# A nanobody against a PqqD family protein

The surface this nanobody covers runs from a small β-sheet, past a strand with backbone available for hydrogen bonding, to a face formed by two helices. It belongs to a PqqD family protein from a hydrothermal vent metagenome.

Target sequence: MKDDTCMPMQKQGMISQLVDGEVLILNNQGAEVHQLNEVASLIWSYCDGAHSIDSIALLLLEKYAVSEMQAAKDTAQTVSQFKEKGLLESVDR

Starting binder: QVQLVESGGGLVQAGGSLRLSCTASGRTFGIYSMAWFRQAPGKEREFLATVLFRKDITYYMDSVKGRFTISRDKGKNTVYLQMDSLKPEDTAVYYCTALVGDPISQIYWGQGTQVTVSS

Numbering is sequential along each chain and follows no antibody scheme. At the outset, the binder's CDR2 loop and framework lie against the sheet, CDR1 meets target Gln35, and CDR3 follows that strand toward the helices. All structures and effects are computed rather than measured, with each outcome drawn from comparing how predicted interfaces score. Each design makes a few swaps in the template, meaning the best design so far, and is judged against it.

## CDR3 and the helical face

Design 1 combines L52F, D102T and I104A, and scores below the template. The original Leu52 rests on target Val19, Asp102 on target Asn37, and Ile104 on target Leu36, Gln81 and Phe82. The variant cannot be placed reliably. Alanine may leave that largely hydrophobic patch underfilled, but any of the swaps could be responsible.

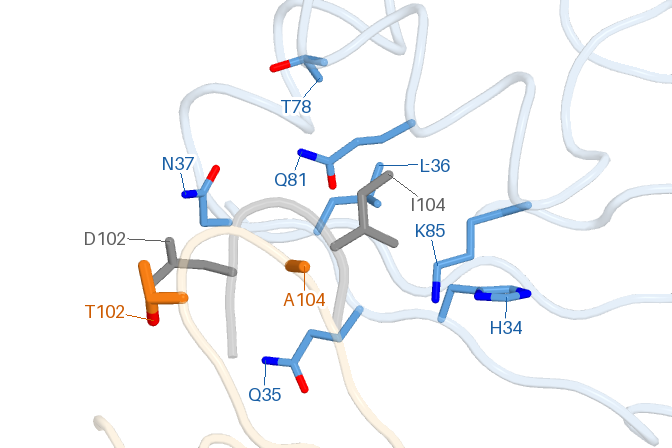
I104A and D102T overlaid on the template's pose near target Leu36, Asn37 and Gln81, with old side chains gray, new ones orange and target residues blue. Here and below, any dashes link polar atoms that lie close in one sampled model; the text follows the consensus of the predictions, so the two can differ.

Design 2, with Y32R and I104V, is expected to be a much stronger binder. Where Tyr32 only grazes target Gln35, arginine lies against target Gln35 and Asn37 and forms a salt bridge with Glu22. Val104 keeps isoleucine's partners and adds target Lys85, to which binder Gln106 now hydrogen-bonds. Binder Phe47 also gains target Val33. The charge pair, a better-seated CDR3 or both could explain the gain, and both swaps enter the template.

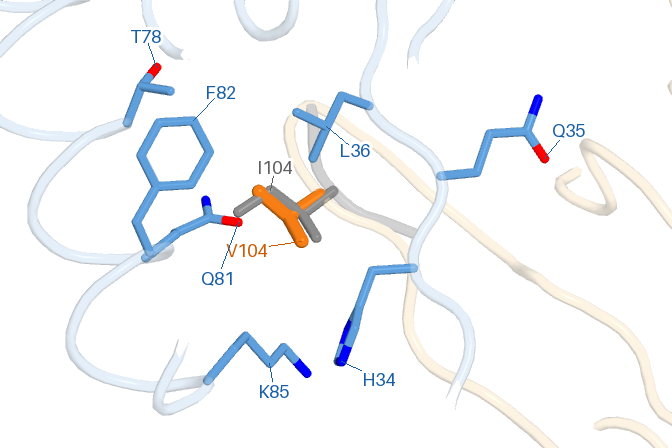
I104V beside target Leu36, Gln81, Phe82 and Lys85.

In design 3, R32I and V104P are computed to be very unfavorable. No dependable pose emerges. Isoleucine cannot keep the salt bridge to target Glu22, and proline may distort the loop where Val104 meets target Leu36 and Phe82.

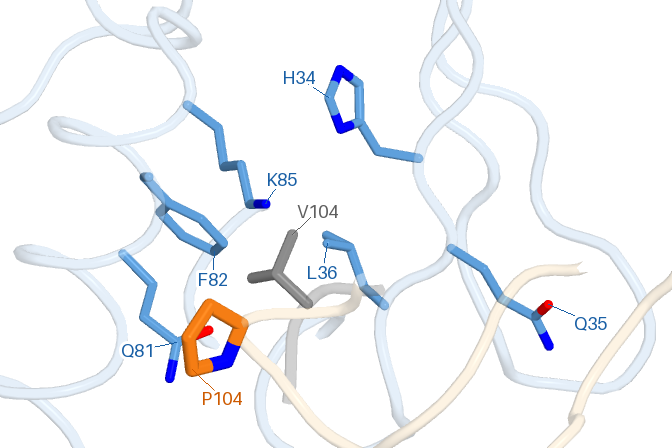
V104P overlaid on the template's pose near target Leu36, Gln81 and Phe82.

Design 4 pairs R32M with P103F and scores about level with the template, which stays. Met32 still lies against target Gln35 and Asn37 but gives up Glu22, which binder Arg54 picks up. Phe103 preserves proline's backbone hydrogen bond to target Asn37 and trades Gln81 for Val39, Ala40, Asp74 and Gln77. Losses elsewhere, including binder Val104's contact with target Lys85, may offset this broader packing.

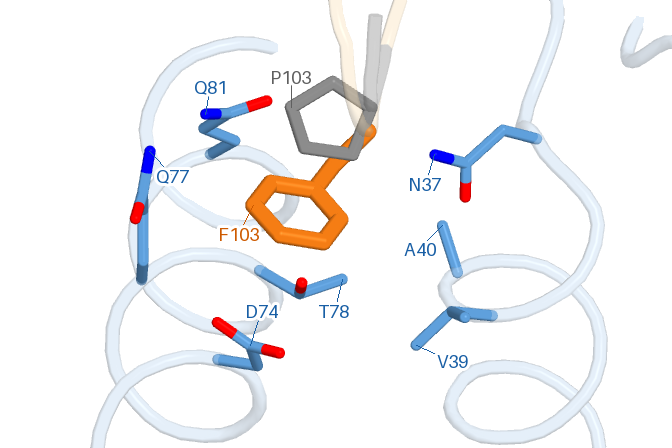
P103F among target Val39, Ala40, Asp74 and Gln77.

## The strand edge and its neighbors

Design 5 carries R32S, L99V and S105M, and is strongly disfavored by the calculation. In the template, Ser105 pairs backbone to backbone with target Gln35 and also bonds to that backbone through its hydroxyl, while Leu99 touches target Val33. The variant's placement is uncertain, but methionine lacks that hydroxyl, and Ser32 lacks the charge that pairs with target Glu22.

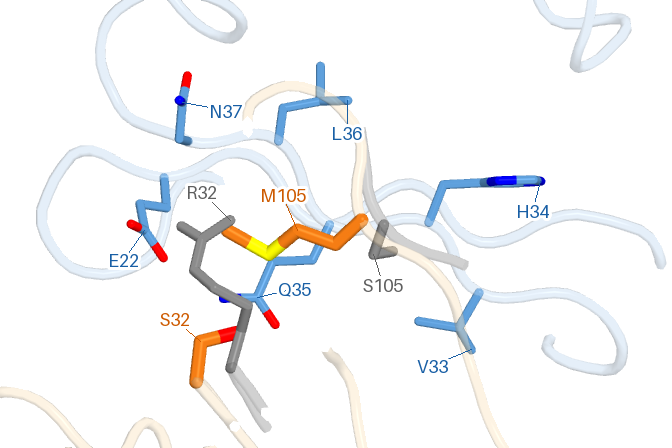
S105M and R32S with target Glu22, Gln35 and Asn37.

The swaps of design 6, I57N, S105I and Q106E, are expected to hurt greatly. Asn57 keeps target Val19 but loses Asp20. Ile105 gives up the bonds to target Gln35 for a backbone bond to Lys85, and Glu106 has no stable partner. Binder Pro103 also loses its backbone bond to target Asn37, suggesting that CDR3 has slipped off the strand.

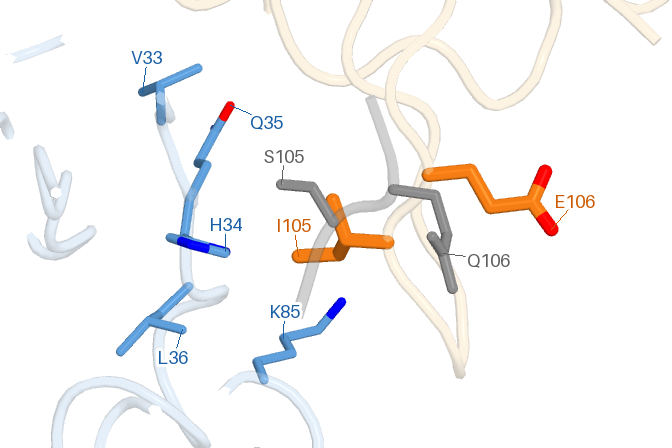
S105I and Q106E near target Gln35 and Lys85.

Design 7, with R32Y, Y59L and V104S, scores far below the template and yields no trustworthy pose. It removes the arginine that pairs with target Glu22 and the ring covering target Gln17, Val19 and Leu24. Serine at binder position 104 is also a plausibly poor match for the nonpolar target Leu36 and Phe82.

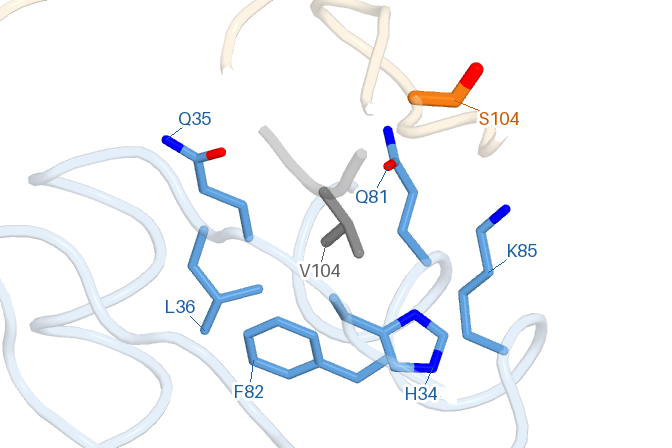
V104S overlaid on the template's pose beside target Leu36 and Phe82.

Design 8 introduces R32E, I57L and P103N, and is expected to be a much weaker binder. Leu57 retains target Val19 and Asp20. Asn103 keeps the backbone bond to target Asn37 and swaps packing on Gln81 for hydrogen bonds to Asn37 and Thr78. Glu32, however, loses the salt bridge and hardly reaches target Gln35. Repulsion from target Glu22 is a reasonable suspect, and the new hydrogen bonds do not rescue the design.

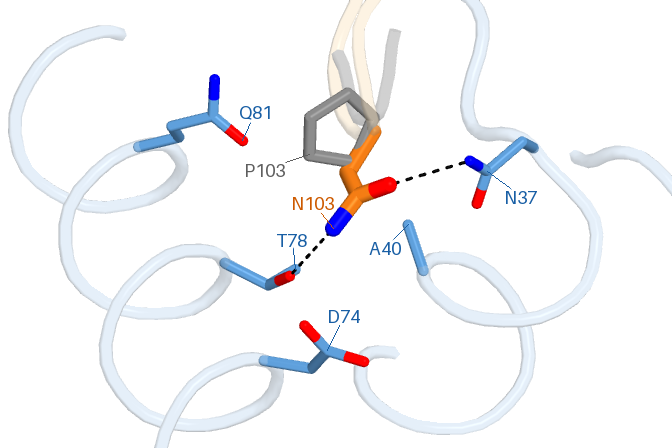
P103N with target Asn37, Thr78 and Gln81.

In design 9, P103F and Q106T are computed to be roughly neutral and are not kept. Phe103 again leaves target Gln81, here for Val39, Asp74 and Gln77, while the shorter Thr106 loses the hydrogen bond to target Lys85. The effects may cancel, or both may be small.

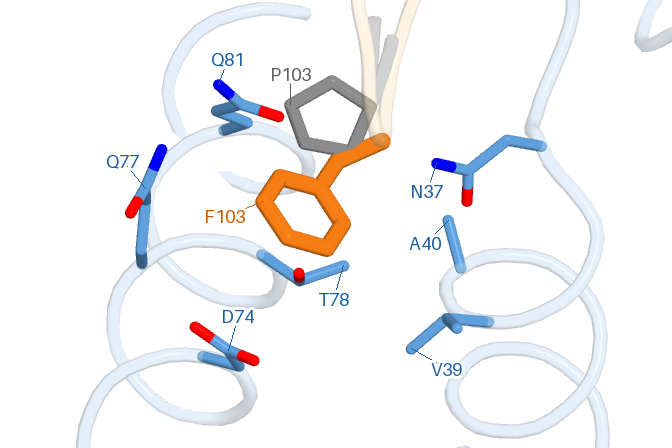
P103F near target Val39, Asp74 and Gln77.

## CDR2 and the sheet

Design 10 brings R32S, Y59N and L99I, a combination computed to be highly unfavorable. With no reliable pose, only the old contacts offer clues: serine cannot pair with target Glu22 as arginine does, asparagine offers target Val19 and Leu24 less nonpolar surface than tyrosine, and isoleucine changes the shape presented to target Val33.

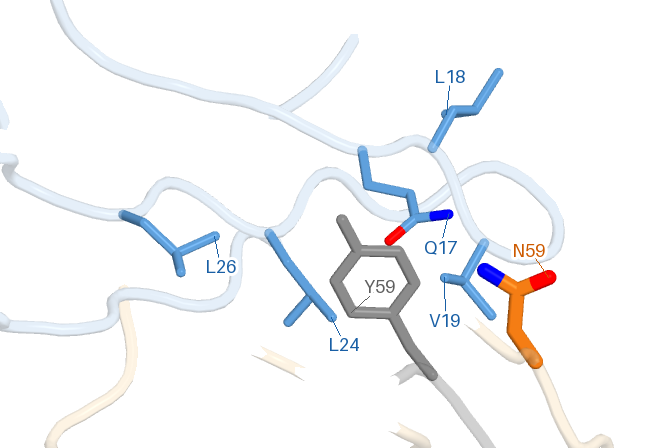
Y59N beside target Gln17, Val19 and Leu24.

The calculation strongly disfavors design 11, made of S33D, T50R and L52V. In the template, Ser33 hydrogen-bonds to target Gln35, Thr50 skims target Leu24, and Leu52 rests on target Val19. The variant's position is unresolved, but burying new charges near this partly hydrophobic sheet could be costly.

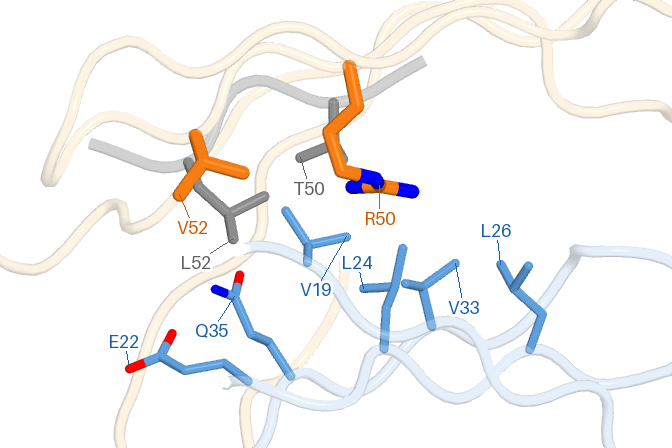
L52V and T50R with target Val19, Leu24 and Gln35.

Design 12, with R54G and Y59V, scores about the same as the template and is set aside. Glycine forfeits arginine's salt bridges to target Asp20 and Glu38, and Val59 keeps target Val19 while losing Gln17 and Leu24. Those bridges may be worth less than they appear, as is common when water competes for charged groups.

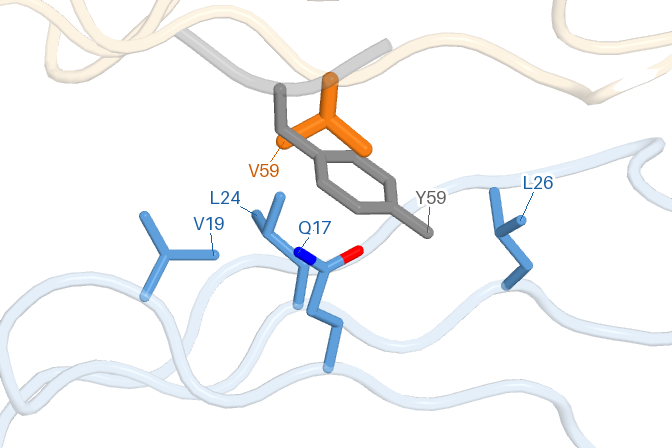
Y59V near target Gln17, Val19 and Leu24.

In design 13, S33F, R54L and Y59F are expected to hurt substantially, and no pose can be trusted. Because positions 54 and 59 tolerate change in design 12, suspicion falls on Phe33, a bulky ring replacing the small serine bonded to target Gln35. That swap is not tested alone, however.

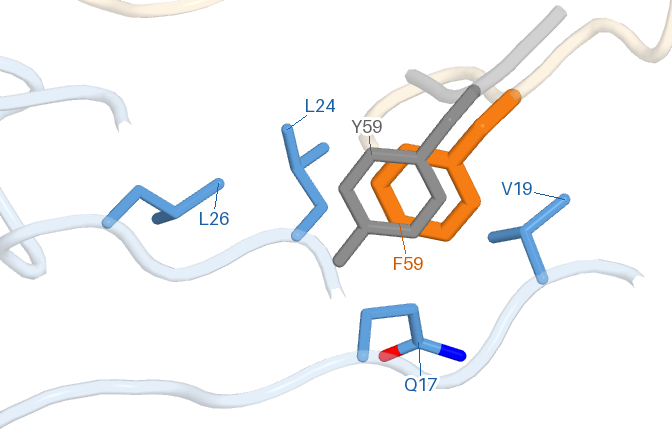
Y59F with target Gln17, Val19, Leu24 and Leu26.

Design 14 pairs I57S with Q106T and is favored by the calculation. Ser57 only brushes target Val19 and Asp20, where isoleucine sits snugly, and Thr106 loses the hydrogen bond to target Lys85. Binder Pro103 gains target Thr78, while binder Arg54 loses its bridge to target Asp20. These contacts do not explain the improvement. Both swaps join the template.

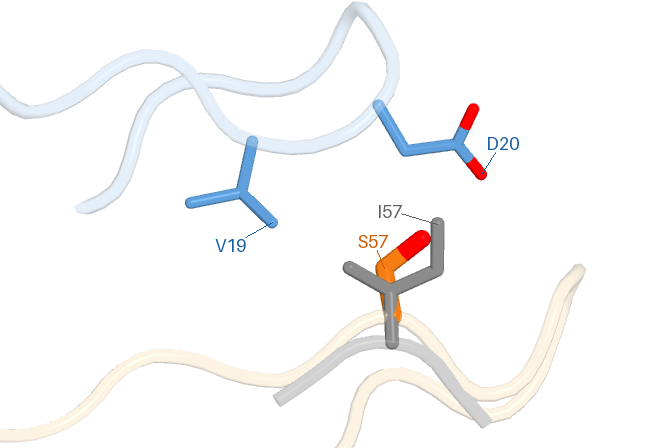
I57S beside target Val19 and Asp20.

Design 15, with T50S, Y59F and S105L, scores far below this new template. Ser50 loses a marginal contact with target Leu24, and Phe59 exchanges target Val19 for Leu26. Leu105 preserves backbone pairing with target Gln35 but lacks serine's side-chain bond. Contacts with target Ala31, Val33 and Asn37 also thin out, so the bulkier residue at 105 may be shifting the binder.

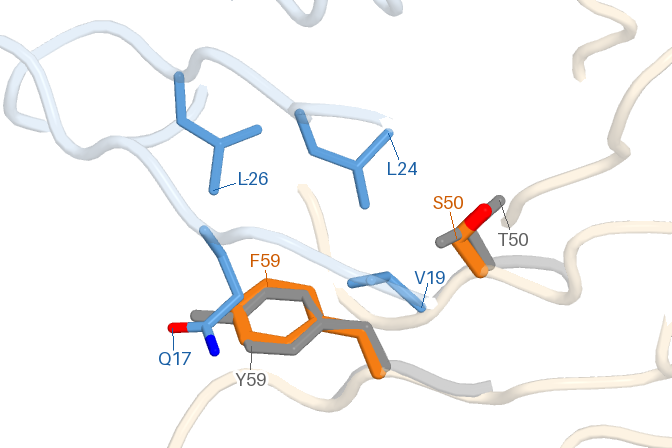
Y59F and T50S near target Gln17, Val19, Leu24 and Leu26.

## Around target Gln35, Asn37 and Glu38

With S33Y and K55L, design 16 is expected to be a far weaker binder. It has no credible pose. Leucine cannot keep Lys55's salt bridge to target Asp20, and tyrosine, like phenylalanine before it, may be too large for Ser33's place against target Gln35.

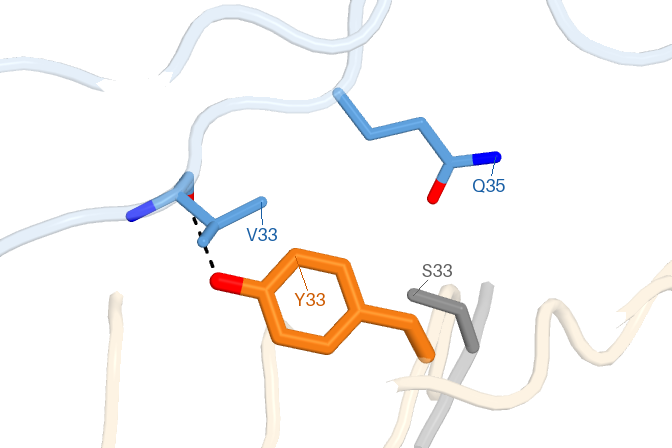
S33Y beside target Val33 and Gln35.

Design 17 combines R32M, S33G and P103F, and scores above the template. Met32 loses target Glu22, but both it and Gly33 now hydrogen-bond to target Gln35 through their backbones. Phe103 keeps target Asn37, Thr78 and Gln81 while adding Val39, Ala40, Asp74 and Gln77. Since R32M with P103F is neutral in design 4, glycine may be letting CDR1 settle closer, although the template now also differs at 57 and 106. All three swaps are carried forward.

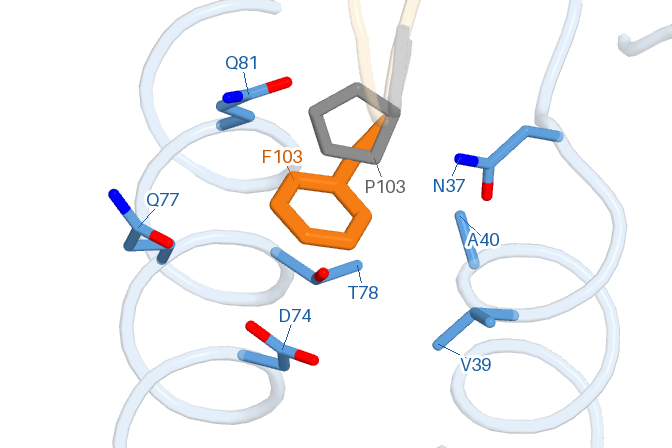
P103F among target Val39, Ala40, Asp74, Gln77, Thr78 and Gln81.

In design 18, R54Y, D102G and F103V are computed to be unfavorable. Tyr54 replaces the salt bridge to target Glu38 with packing against Glu22 and Glu38, and Gly102 loses a hydrogen bond to target Gln81. Val103 holds the backbone bond to target Asn37 but packs only against Thr78. Reduced coverage of the helices is a likely contributor.

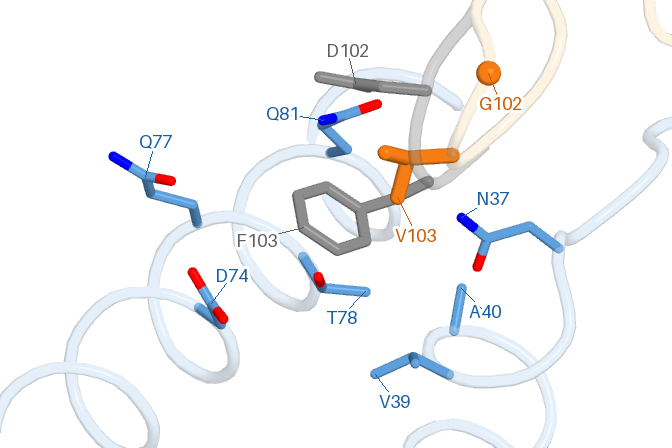
F103V and D102G with target Asn37, Thr78 and Gln81.

Design 19, with R54Y and K55S, is computed to make little difference, so the template stands. Tyr54 scarcely reaches target Glu22 and Glu38, and Ser55 touches target Asp20 as lysine does. Losing arginine again seems affordable, which points toward the CDR3 swaps as the problem in design 18.

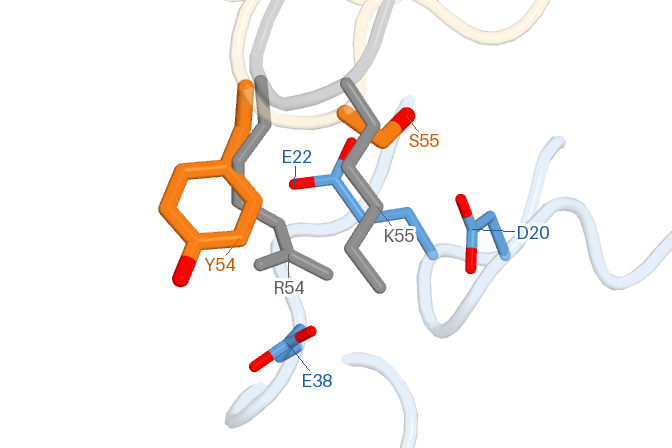
R54Y and K55S near target Asp20, Glu22 and Glu38.

## The whole interface

Design 17 is the best overall, scoring far above the start with a confidently predicted interface. It differs from the starting binder by Y32M, S33G, I57S, P103F, I104V and Q106T. In its model, Ser57 and Thr106 hydrogen-bond to target Asp20 and Lys85, respectively.

Final sequence: QVQLVESGGGLVQAGGSLRLSCTASGRTFGIMGMAWFRQAPGKEREFLATVLFRKDSTYYMDSVKGRFTISRDKGKNTVYLQMDSLKPEDTAVYYCTALVGDFVSTIYWGQGTQVTVSS

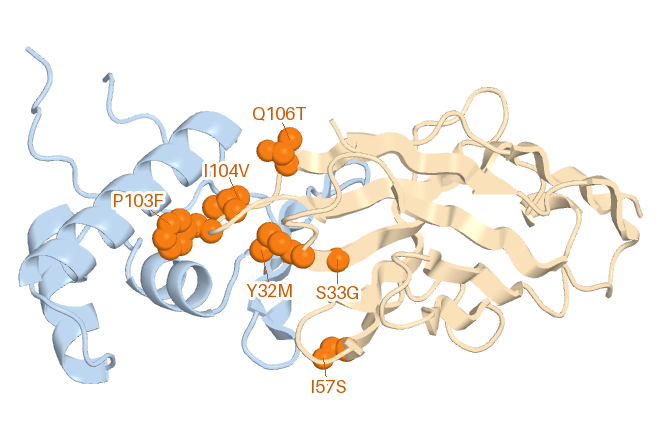
The final complex, with the target pale blue, the binder pale orange and side chains that differ from the start as orange spheres.

The predictions favor a binder whose CDR3 backbone pairs with target Gln35 and Asn37. Serine suits position 105, and every design with a bulky hydrophobic residue there fares much worse. Position 104 appears to want a modest hydrophobic side chain such as valine against target Phe82, while phenylalanine at 103 can span both helices. In CDR1, the favored designs have arginine or methionine at 32 and serine or glycine at 33. Framework Phe37 and Phe47 contact the target around Val33 but are never varied.

CDR2 seems more forgiving at 54, 55 and 59, and its salt bridges look dispensable. The predictions argue against an acidic residue at 32, an aromatic or acidic one at 33, and alanine, serine or proline at 104. Because every swap comes with others, these preferences are inferences from combinations.